# Fitting a helical minibinder to a LytR family regulator

A phenylalanine near the end of a helix was the landmark of this site, lying between a hydrophobic stretch of that helix and a neighbouring set of strands. The target was a LytR family transcriptional regulator from Domibacillus, or possibly one domain of it, and the binder was an 89-residue miniprotein.

Target sequence: MDQLTVSSIMEVMKEFFPSNTSVAISNCKKFIYYQPSRLVDLHIHAGDPIKKGSVTHQALVEKHQVSTYIESDVYGIPYYAMSVPIFDDNEVSGAITTIYPAKPSPIARNVLTIKSEDKWYPIPYSDVMYLESEGRKTRVQAQTGSGYHKLNLTELEFTLPDDSFIRVHRSYIVNVHFIQEIQPDSHSTFLLIMKDRTKIPVTQTYTSIFRKSLNY

Starting binder: MSRRRRRREELFAQVEDEVEDFEEMMRKNDSSREFRDKFQLAKAAYNLIKFIPEFFGDDSEETDEMLEALLEYLKELAEKYRERERRRR

Co-folded model of the target and the binder:
Amino acid sequence: MDQLTVSSIMEVMKEFFPSNTSVAISNCKKFIYYQPSRLVDLHIHAGDPIKKGSVTHQALVEKHQVSTYIESDVYGIPYYAMSVPIFDDNEVSGAITTIYPAKPSPIARNVLTIKSEDKWYPIPYSDVMYLESEGRKTRVQAQTGSGYHKLNLTELEFTLPDDSFIRVHRSYIVNVHFIQEIQPDSHSTFLLIMKDRTKIPVTQTYTSIFRKSLNY
Amino acid sequence: MSRRRRRREELFAQVEDEVEDFEEMMRKNDSSREFRDKFQLAKAAYNLIKFIPEFFGDDSEETDEMLEALLEYLKELAEKYRERERRRR
């Protein structure tokens, strides 16, 4: 399969893939199609060679579906991926791979466990007001206190319920139930006044999704 | 939910049947590169969708919607292939 053929087919087939994932398609040597999602981008381009240690490479070699967590040493960020081989007359001719920012939490009981002063506290999502990026970890501000969570915002965005939590800035996820008011800012951006009086910007990248989510 | 699980199992069975029928049809007849490429990608997408519930532990309505869309695509592709084969005869 060549790149132009795959691109034409994928214009129709986009809906067959999870909406929150990136999709890559390869032949046996190199990638021929890549569609990033907003949650994860490995910056793959058509023509890029398939890296050793990737799920794509493993699926091609082992000739069956593969899924695993990949450390940051392959593409510069950690991610979870699933890959399946494509066959032509019982010969592997390529692979299709879906890429996720982190594996889903299997123990999500609608709580977020935070660490404060060397102790861990399970906090109901309904008590969480906002989350702020701080290096590789996340500062969590809740009604009952504050603390840190080990996952970053991208990983948490995948886990948190999307009916309550919205990414508004590369450094912020907010719980919509704790927004006191939305003020206009500059160039069609917004400033959120949270119920604890914290001010959080909605930057241009996020304004369209934010307005749609809150229907204003 | 036994009704939702039963529906999903029915969708998987229908997609499996369409895939198998199309493979048999293409094995017995010459097919264009275009039809082979489209079918190969649809089959790979099916295998990936089949794999998703194992890793998330939850079935979702999104998976059912993806299966329904894929089933419709496969049926349309098979119909176009049969129509082309009739015209060649």
């Amino acid at each position: 399969m060549d790149q132009l053929t795959v691109s034409s087919i994928m214009e129709v087939m986009k809906e067959f893939f999870p909406s929150n994932t990136s999709v890559a398609i390869s032949n046996c040597k190199k990638f021929i199609y890549y569609q990033p999602s907003r949650l994860v981008d490995l910056h793959i381009h058509a023509g890029d060679p398939i890296k050793k240690g990737s799920v794509t490479h493993q699926a091609l070699v082992e000739k069956h579906q593969v899924s695993t967590y990949i450390e940051s040493d392959v593409y510069g960020i950690p991610y979870y991926a699933m890959s399946v081989p494509i066959f032509d007359d019982n010969e592997v001719s390529g692979a299709i791979t879906t890429i996720y920012p982190a594996k889903p939490s299997p123990i999500a009981r609608n709580v977020l466990t935070i660490k404060s002063e060397d102790k861990w506290y399970p906090i109901p999502y309904s008590d969480v007001m906002y989350l702020e990026s701080e290096g590789r970890k996340t500062r969590v501000q809740a009604q009952t206190g504050s603390g840190y969570h080990k996952l970053n915002l991208t990983e948490l965005e995948f886990t948190l319920p999307d009916d309550s939590f919205i990414r508004v800035h590369r450094s912020y996820i907010v719980n919509v139930h704790f927004i006191q008011e939305i003020q206009p800012d500059s160039h069609s951006t917004f400033l959120l006044i949270m119920k604890d009086r914290t001010k959080i910007p909605v930057t241009q990248t996020y304004t369209s999704i934010f307005r749609k989510s809150l229907n204003y | 939910m036994s009704r939702r699980r039963r529906r999903r199992e029915e969708l998987f069975a229908q997609v499996e049947d369409e895939v198998e029928d199309f493979e048999e049809m293409m094995r017995k007849n010459d097919s264009s590169r275009e039809f082979r490429d489209k079918f190969q990608l649809a089959k790979a997408a099916y295998n990936l969708i089949k794999f998703i519930p194992e890793f998330f532990g939850d079935d979702s309505e999104e998976t059912d919607e993806m299966l329904e869309a894929l089933l419709e695509y496969l049926k349309e592709l098979a119909e176009k292939y049969r129509e082309r084969e009739r015209r060649r005869r």

Every structure and binding outcome here was computed, and none was measured experimentally. In the starting model, the binder's second helix ran from target Met1 and Ile9 across the strands to Tyr100, while its third helix lay against that landmark, Phe16. Each step altered the parent sequence, meaning the best design so far, and was judged against it.

## 1. L41T and A45V

The predicted effect of L41T and A45V on binding was a large reduction. Both sat in the binder's second helix, where Leu41 had nestled among target Met1, Ile9, Met13 and Ile25, and Ala45 had rested against target Phe17. The variant could not be placed reliably. Threonine offers less hydrophobic surface and valine needs more room, but either swap could have been responsible, and neither was kept.

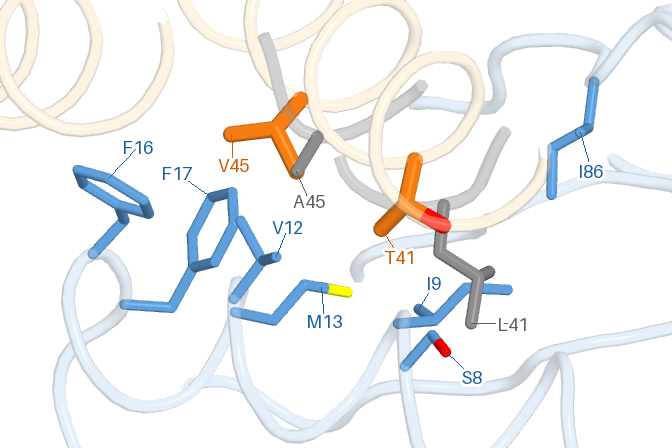
Binder swaps L41T and A45V near target Ile9, Met13 and Phe17, with old side chains gray, new ones orange and target residues blue. The close-ups each come from a single predicted structure, whose polar contacts are dashed; a bond that most other predictions lack is treated as absent in the text.

## 2. F56D

With F56D, the binder's predicted affinity held steady. Phe56, at the far end of the second helix, had lain against target Tyr100, Pro104 and Phe158, whereas aspartate found no lasting partner. Those aromatic contacts apparently contributed less than their appearance suggested. The parent sequence stayed.

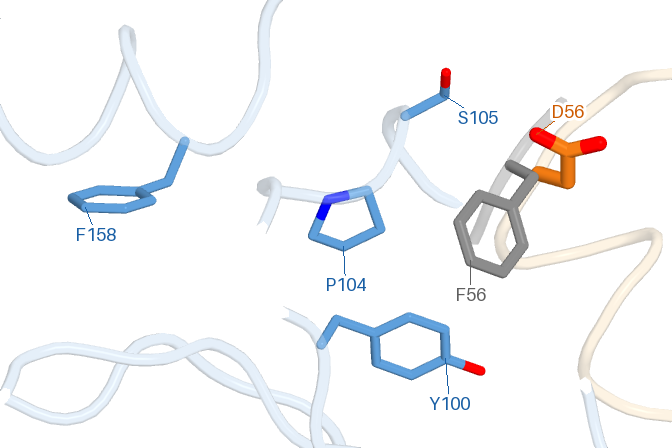
F56D on the binder beside target Tyr100, Pro104 and Phe158.

## 3. I52V

The I52V variant was predicted to bind much like the parent sequence. Ile52 in the second helix had leaned on Pro18 in a target loop, and the shorter valine only grazed it. Binder Phe56 also lost target Phe158. Close packing here seemed dispensable, but the swap offered no gain and was dropped.

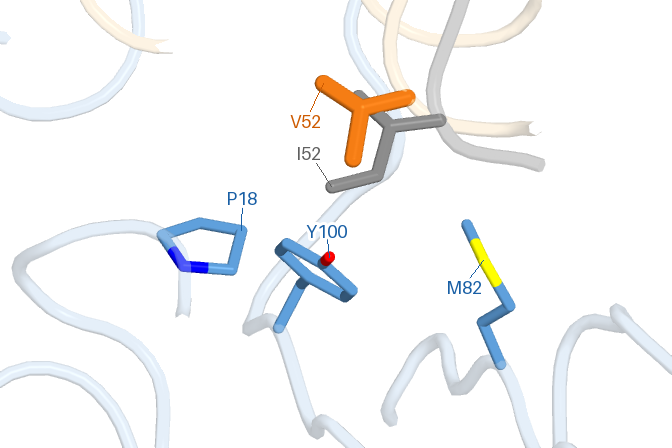
I52V on the binder with target Pro18, Met82 and Tyr100.

## 4. L41H

After L41H, modelled binding was sharply reduced. No dependable arrangement of the complex emerged once histidine replaced the leucine lodged among target Met1, Ile9, Met13 and Ile25. A flat, polar ring probably suited this greasy hollow poorly, which would also fit the result with threonine in step 1. Leu41 remained.

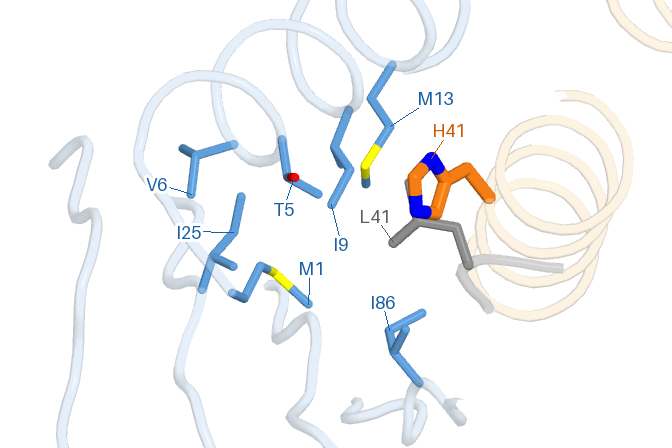
L41H on the binder among target Met1, Ile9, Met13 and Ile25.

## 5. A44Q

Introducing A44Q loosened the binder's predicted grip. Ala44 in the second helix had sat against Ile86 on a target strand, and with glutamine the binder's position became uncertain. I inferred that a long, polar side chain was awkward where the helix passed so close to a hydrophobic surface. The swap was discarded.

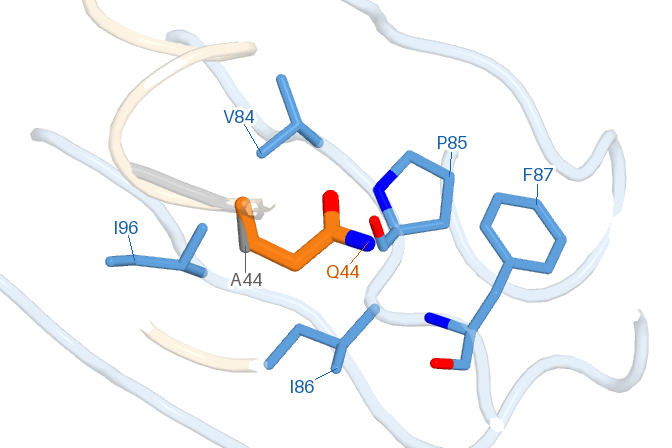
A44Q, with the variant laid onto the earlier design's pose, near target Val84, Ile86 and Ile96.

## 6. F51V

The binder carrying F51V roughly matched the parent sequence in predicted binding. Valine in this second-helix position still reached target Gln65 and Met82, as the phenylalanine had, and binder Leu48 gained contact with target Phe17. A smaller hydrophobic group evidently sufficed, though it did not earn a place.

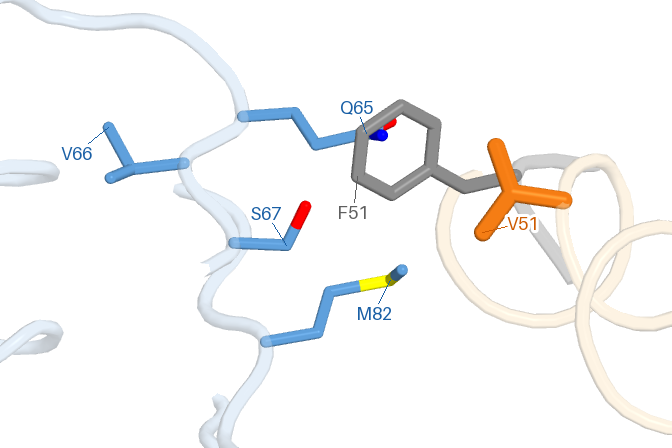
F51V on the binder beside target Gln65, Ser67 and Met82.

## 7. Q40Y and A44Q

The computed effect of Q40Y and A44Q together was a reduction in binding. Gln40 in the second helix had only brushed target Ile86 and Phe87, while tyrosine settled against Ile86. The new Gln44 met target Val84 and Ile96 in place of alanine's Ile86.

The whole binder shifted. Its Leu41 gained target Met10, and its Leu48 traded target Val84 for Phe17 and Pro18. Binder Phe51 and Phe55 lost target Gln65 and Ser67, respectively. Since A44Q had already hurt alone, crowding there was a plausible cause, and tyrosine's own effect remained unclear. Neither swap was retained.

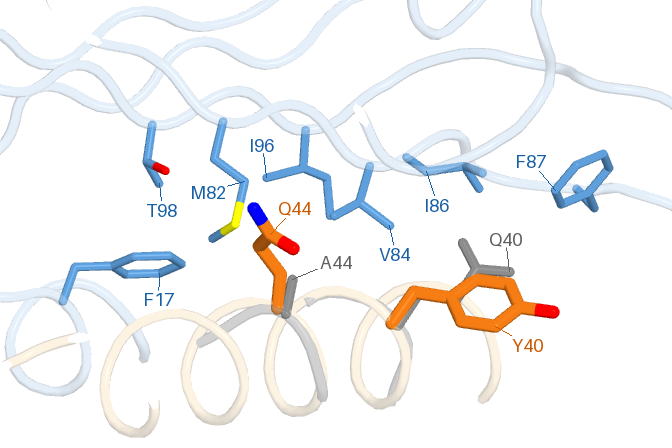
Q40Y and A44Q, with the old binder laid onto the new pose, near target Val84, Ile86, Phe87 and Ile96.

## 8. R36Y

With R36Y, predicted affinity fell. Arg36, early in the second helix, had merely skimmed target Asp89. Tyrosine lay against target Asp88 and hydrogen-bonded to the backbone of Phe87 and Asp89, but farther along, binder Phe55 lost target Ser67 and binder Phe56 lost target Pro104. The contacts alone did not explain the decline, although removing a positive charge beside two aspartates may have mattered. Arg36 stayed.

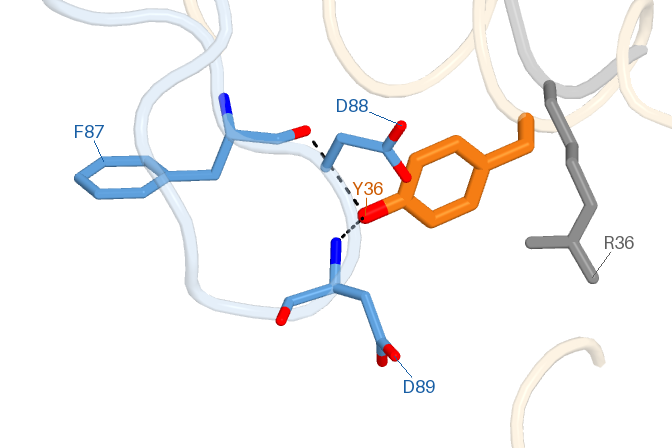
R36Y on the binder next to target Phe87, Asp88 and Asp89.

## 9. F56Q

The F56Q variant was expected to bind about as tightly as the parent sequence. Glutamine kept none of the ring's contacts with target Tyr100, Pro104 and Phe158, and neighbouring binder Phe55 let go of target Ser67. As with aspartate, a polar side chain was tolerated, suggesting that this end of the helix bore little load. The swap was not adopted.

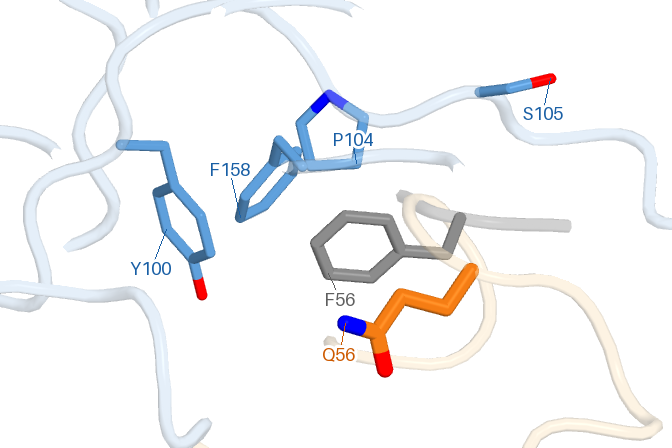
F56Q on the binder near target Tyr100, Pro104 and Phe158.

## 10. L48F and L70E

After L48F and L70E, predicted binding was greatly reduced. Leu48, midway along the second helix, had fitted against target Val84, Ile96 and Thr98, and Leu70 in the third helix had covered target Phe16. The variant gave no trustworthy complex. Extra bulk against the strands or a charge beside the ring could each account for that, and the pair was set aside with the two effects unseparated.

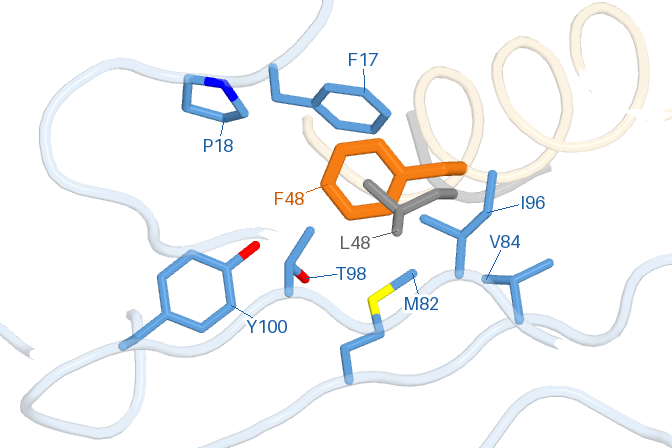
The L48F swap on the binder, with target Val84, Ile96 and Thr98.

## 11. F55L

Making the F55L swap left the modelled grip essentially unchanged. Phe55, late in the second helix, had touched target Ser67, Tyr80 and Met82. Leucine kept Met82 and reached target Pro104 instead of the others. An aromatic ring thus appeared unnecessary here, but with nothing gained the parent sequence stood.

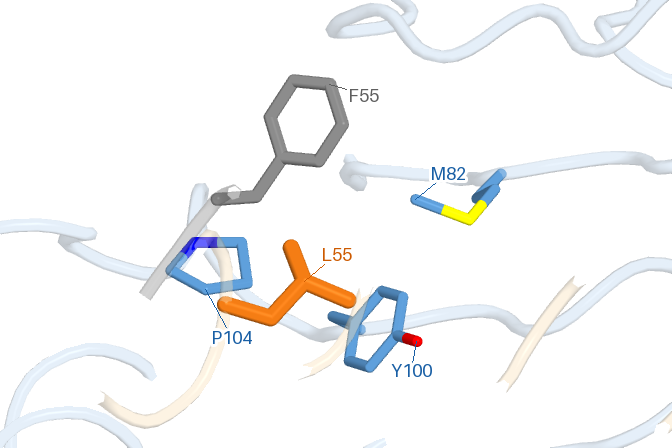
F55L, with the old binder laid onto the new pose, near target Met82, Tyr100 and Pro104.

## 12. A45G

The binder carrying A45G underperformed the parent sequence in predicted binding. Alanine's methyl group had pressed against target Phe17, which glycine scarcely reached. Binder Phe55 gained target Tyr100, while binder Glu62 lost a hydrogen bond to target Ser19. Glycine probably left a small gap and made the helix less stable, so a snug methyl seemed worth having. Ala45 was retained.

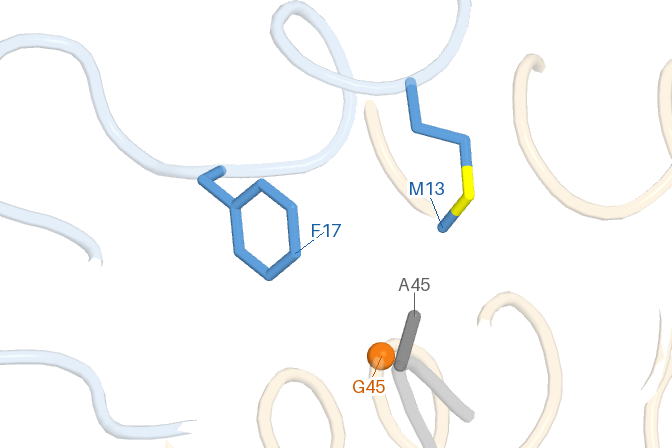
A45G on the binder facing target Met13 and Phe17.

## 13. F56Y and E62K

The predicted effect of F56Y and E62K was neutral. Tyrosine kept target Tyr100 and exchanged Pro104 and Phe158 for Pro18. Glu62 in the third helix had touched target Pro18 and hydrogen-bonded to both the side chain and backbone of Ser19, whereas lysine made no consistent contact. Binder Leu48 gained target Phe17. The Ser19 bonds looked expendable, though one swap might have offset the other. Neither went forward.

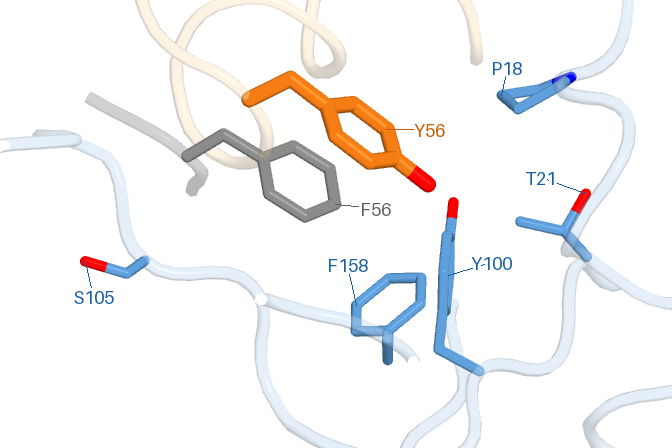
F56Y, with the old binder laid onto the new pose, near target Pro18, Tyr100 and Phe158.

## 14. M66R

With M66R, computed affinity stayed about level. Arginine in this third-helix position lay along target Phe16, Phe17 and Pro18 just as methionine had, presumably using its hydrocarbon stem while its charged tip stayed exposed. Binder Glu62 lost a hydrogen bond to target Ser19 and came near the similarly charged target Asp162. The parent sequence kept Met66.

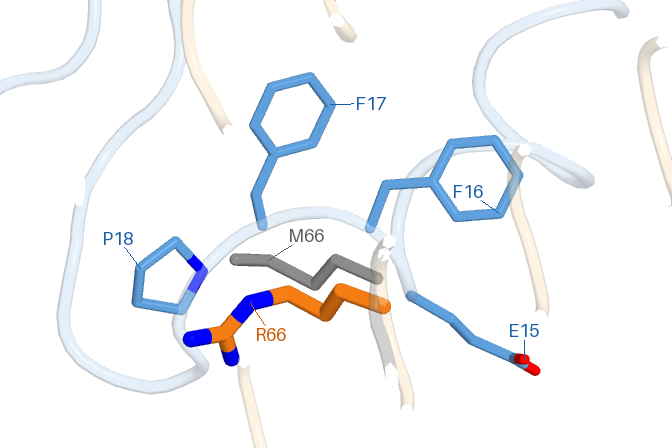
M66R on the binder alongside target Phe16, Phe17 and Pro18.

## 15. L70K

The L70K variant was predicted to bind far more loosely. Leucine had rested on target Phe16, and with lysine the binder had no well-defined placement. Together with the glutamate variant in step 10, this suggested that charge of either sign was unwelcome here, perhaps because this position was more buried than position 66. Lysine was rejected.

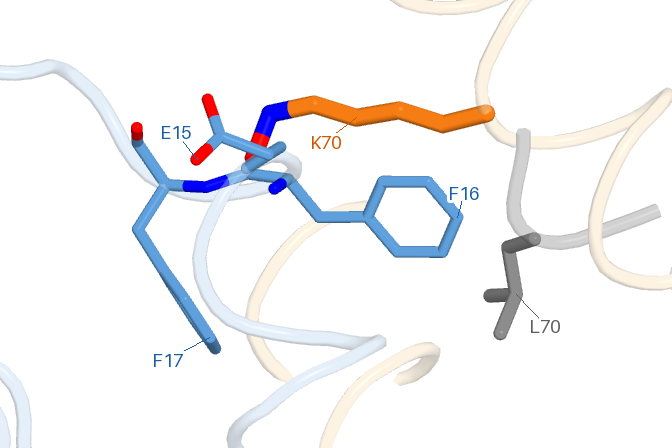
L70K on the binder near target Glu15, Phe16 and Phe17.

## 16. L70V

After L70V, predicted binding improved. Valine preserved leucine's contact with target Phe16, and binder Ala45 now reached that ring too. The shorter side chain may have let both helices close around Phe16 while keeping the surroundings nonpolar, as lysine and glutamate could not. This variant became the parent sequence.

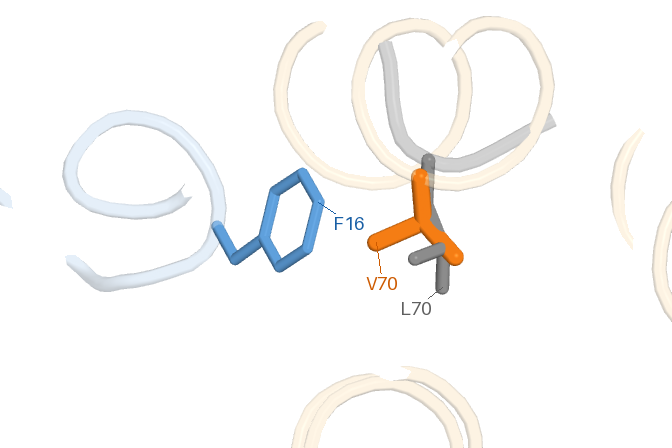
L70V on the binder against target Phe16.

## 17. Q40N and F51L

Adding Q40N and F51L tightened the predicted grip. In the Val70 parent sequence, Gln40 had leaned against target Phe87, and the shorter asparagine instead hydrogen-bonded to the Phe87 backbone and to target Asp88. Leu51 kept the phenylalanine's contacts with target Gln65 and Met82 but gave up Ser67. The new hydrogen bonds were an attractive explanation, yet neither swap was tried alone, so the credit belonged to the pair. Both were carried forward.

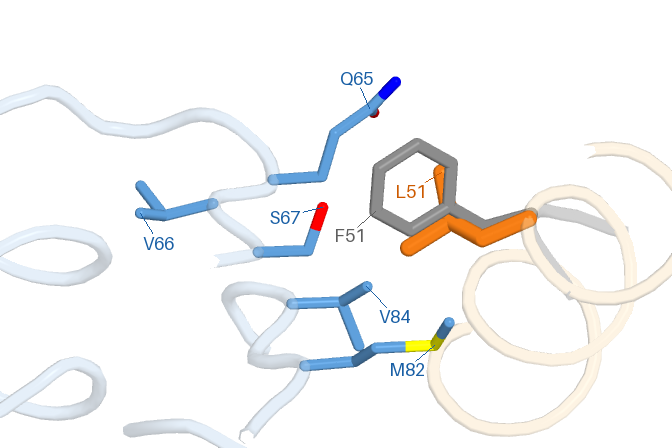
The F51L swap on the binder, with target Gln65, Ser67 and Met82.

## The resulting design and what the target wanted

The best design combined Q40N, F51L and L70V. It was predicted to bind far better than the starting binder, and its interface was modelled with confidence.

Final binder: MSRRRRRREELFAQVEDEVEDFEEMMRKNDSSREFRDKFNLAKAAYNLIKLIPEFFGDDSEETDEMLEAVLEYLKELAEKYRERERRRR

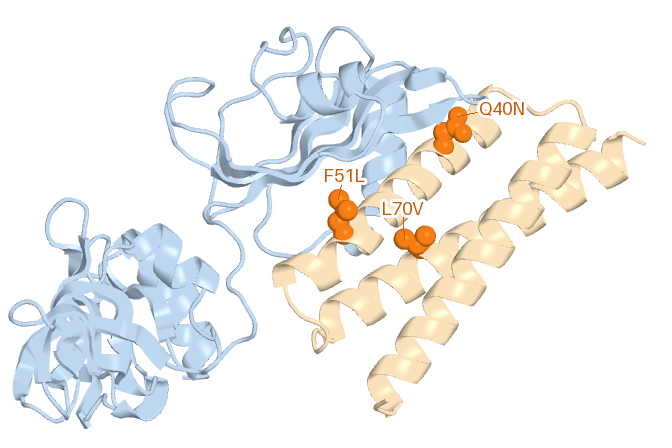
The whole final complex, with the target pale blue, the binder pale orange and side chains that differ from the start as orange spheres.

The predictions favored a closely fitted hydrophobic centre. Binder position 41 called for leucine against target Met1, Ile9, Met13, Ile25 and Ile96. Alanine suited binder position 44, over target Ile86 and Ile96, and position 45, against target Phe16 and Phe17. Compact, nonpolar valine did best at binder position 70, joining binder Met66, Ala69 and Tyr73 around target Phe16. Binder Leu48 covered target Val84 and Thr98, although its importance was never isolated.

At the polar edge, the favored design placed binder Asn40 by the target's Phe87 backbone and Asp88, with binder Arg33 and Arg36 forming salt bridges to that aspartate. Elsewhere the models were more permissive, accepting smaller hydrophobic residues at binder positions 51, 52 and 55, polar ones at 56 and arginine at 66.

The predictions argued against charge at binder position 70, polar replacements for Leu41, glutamine at 44, glycine at 45 and tyrosine in place of Arg36. Above all, they favored side chains that were the right size, and kept the region around target Phe16 and the hollow beside Met13 nonpolar.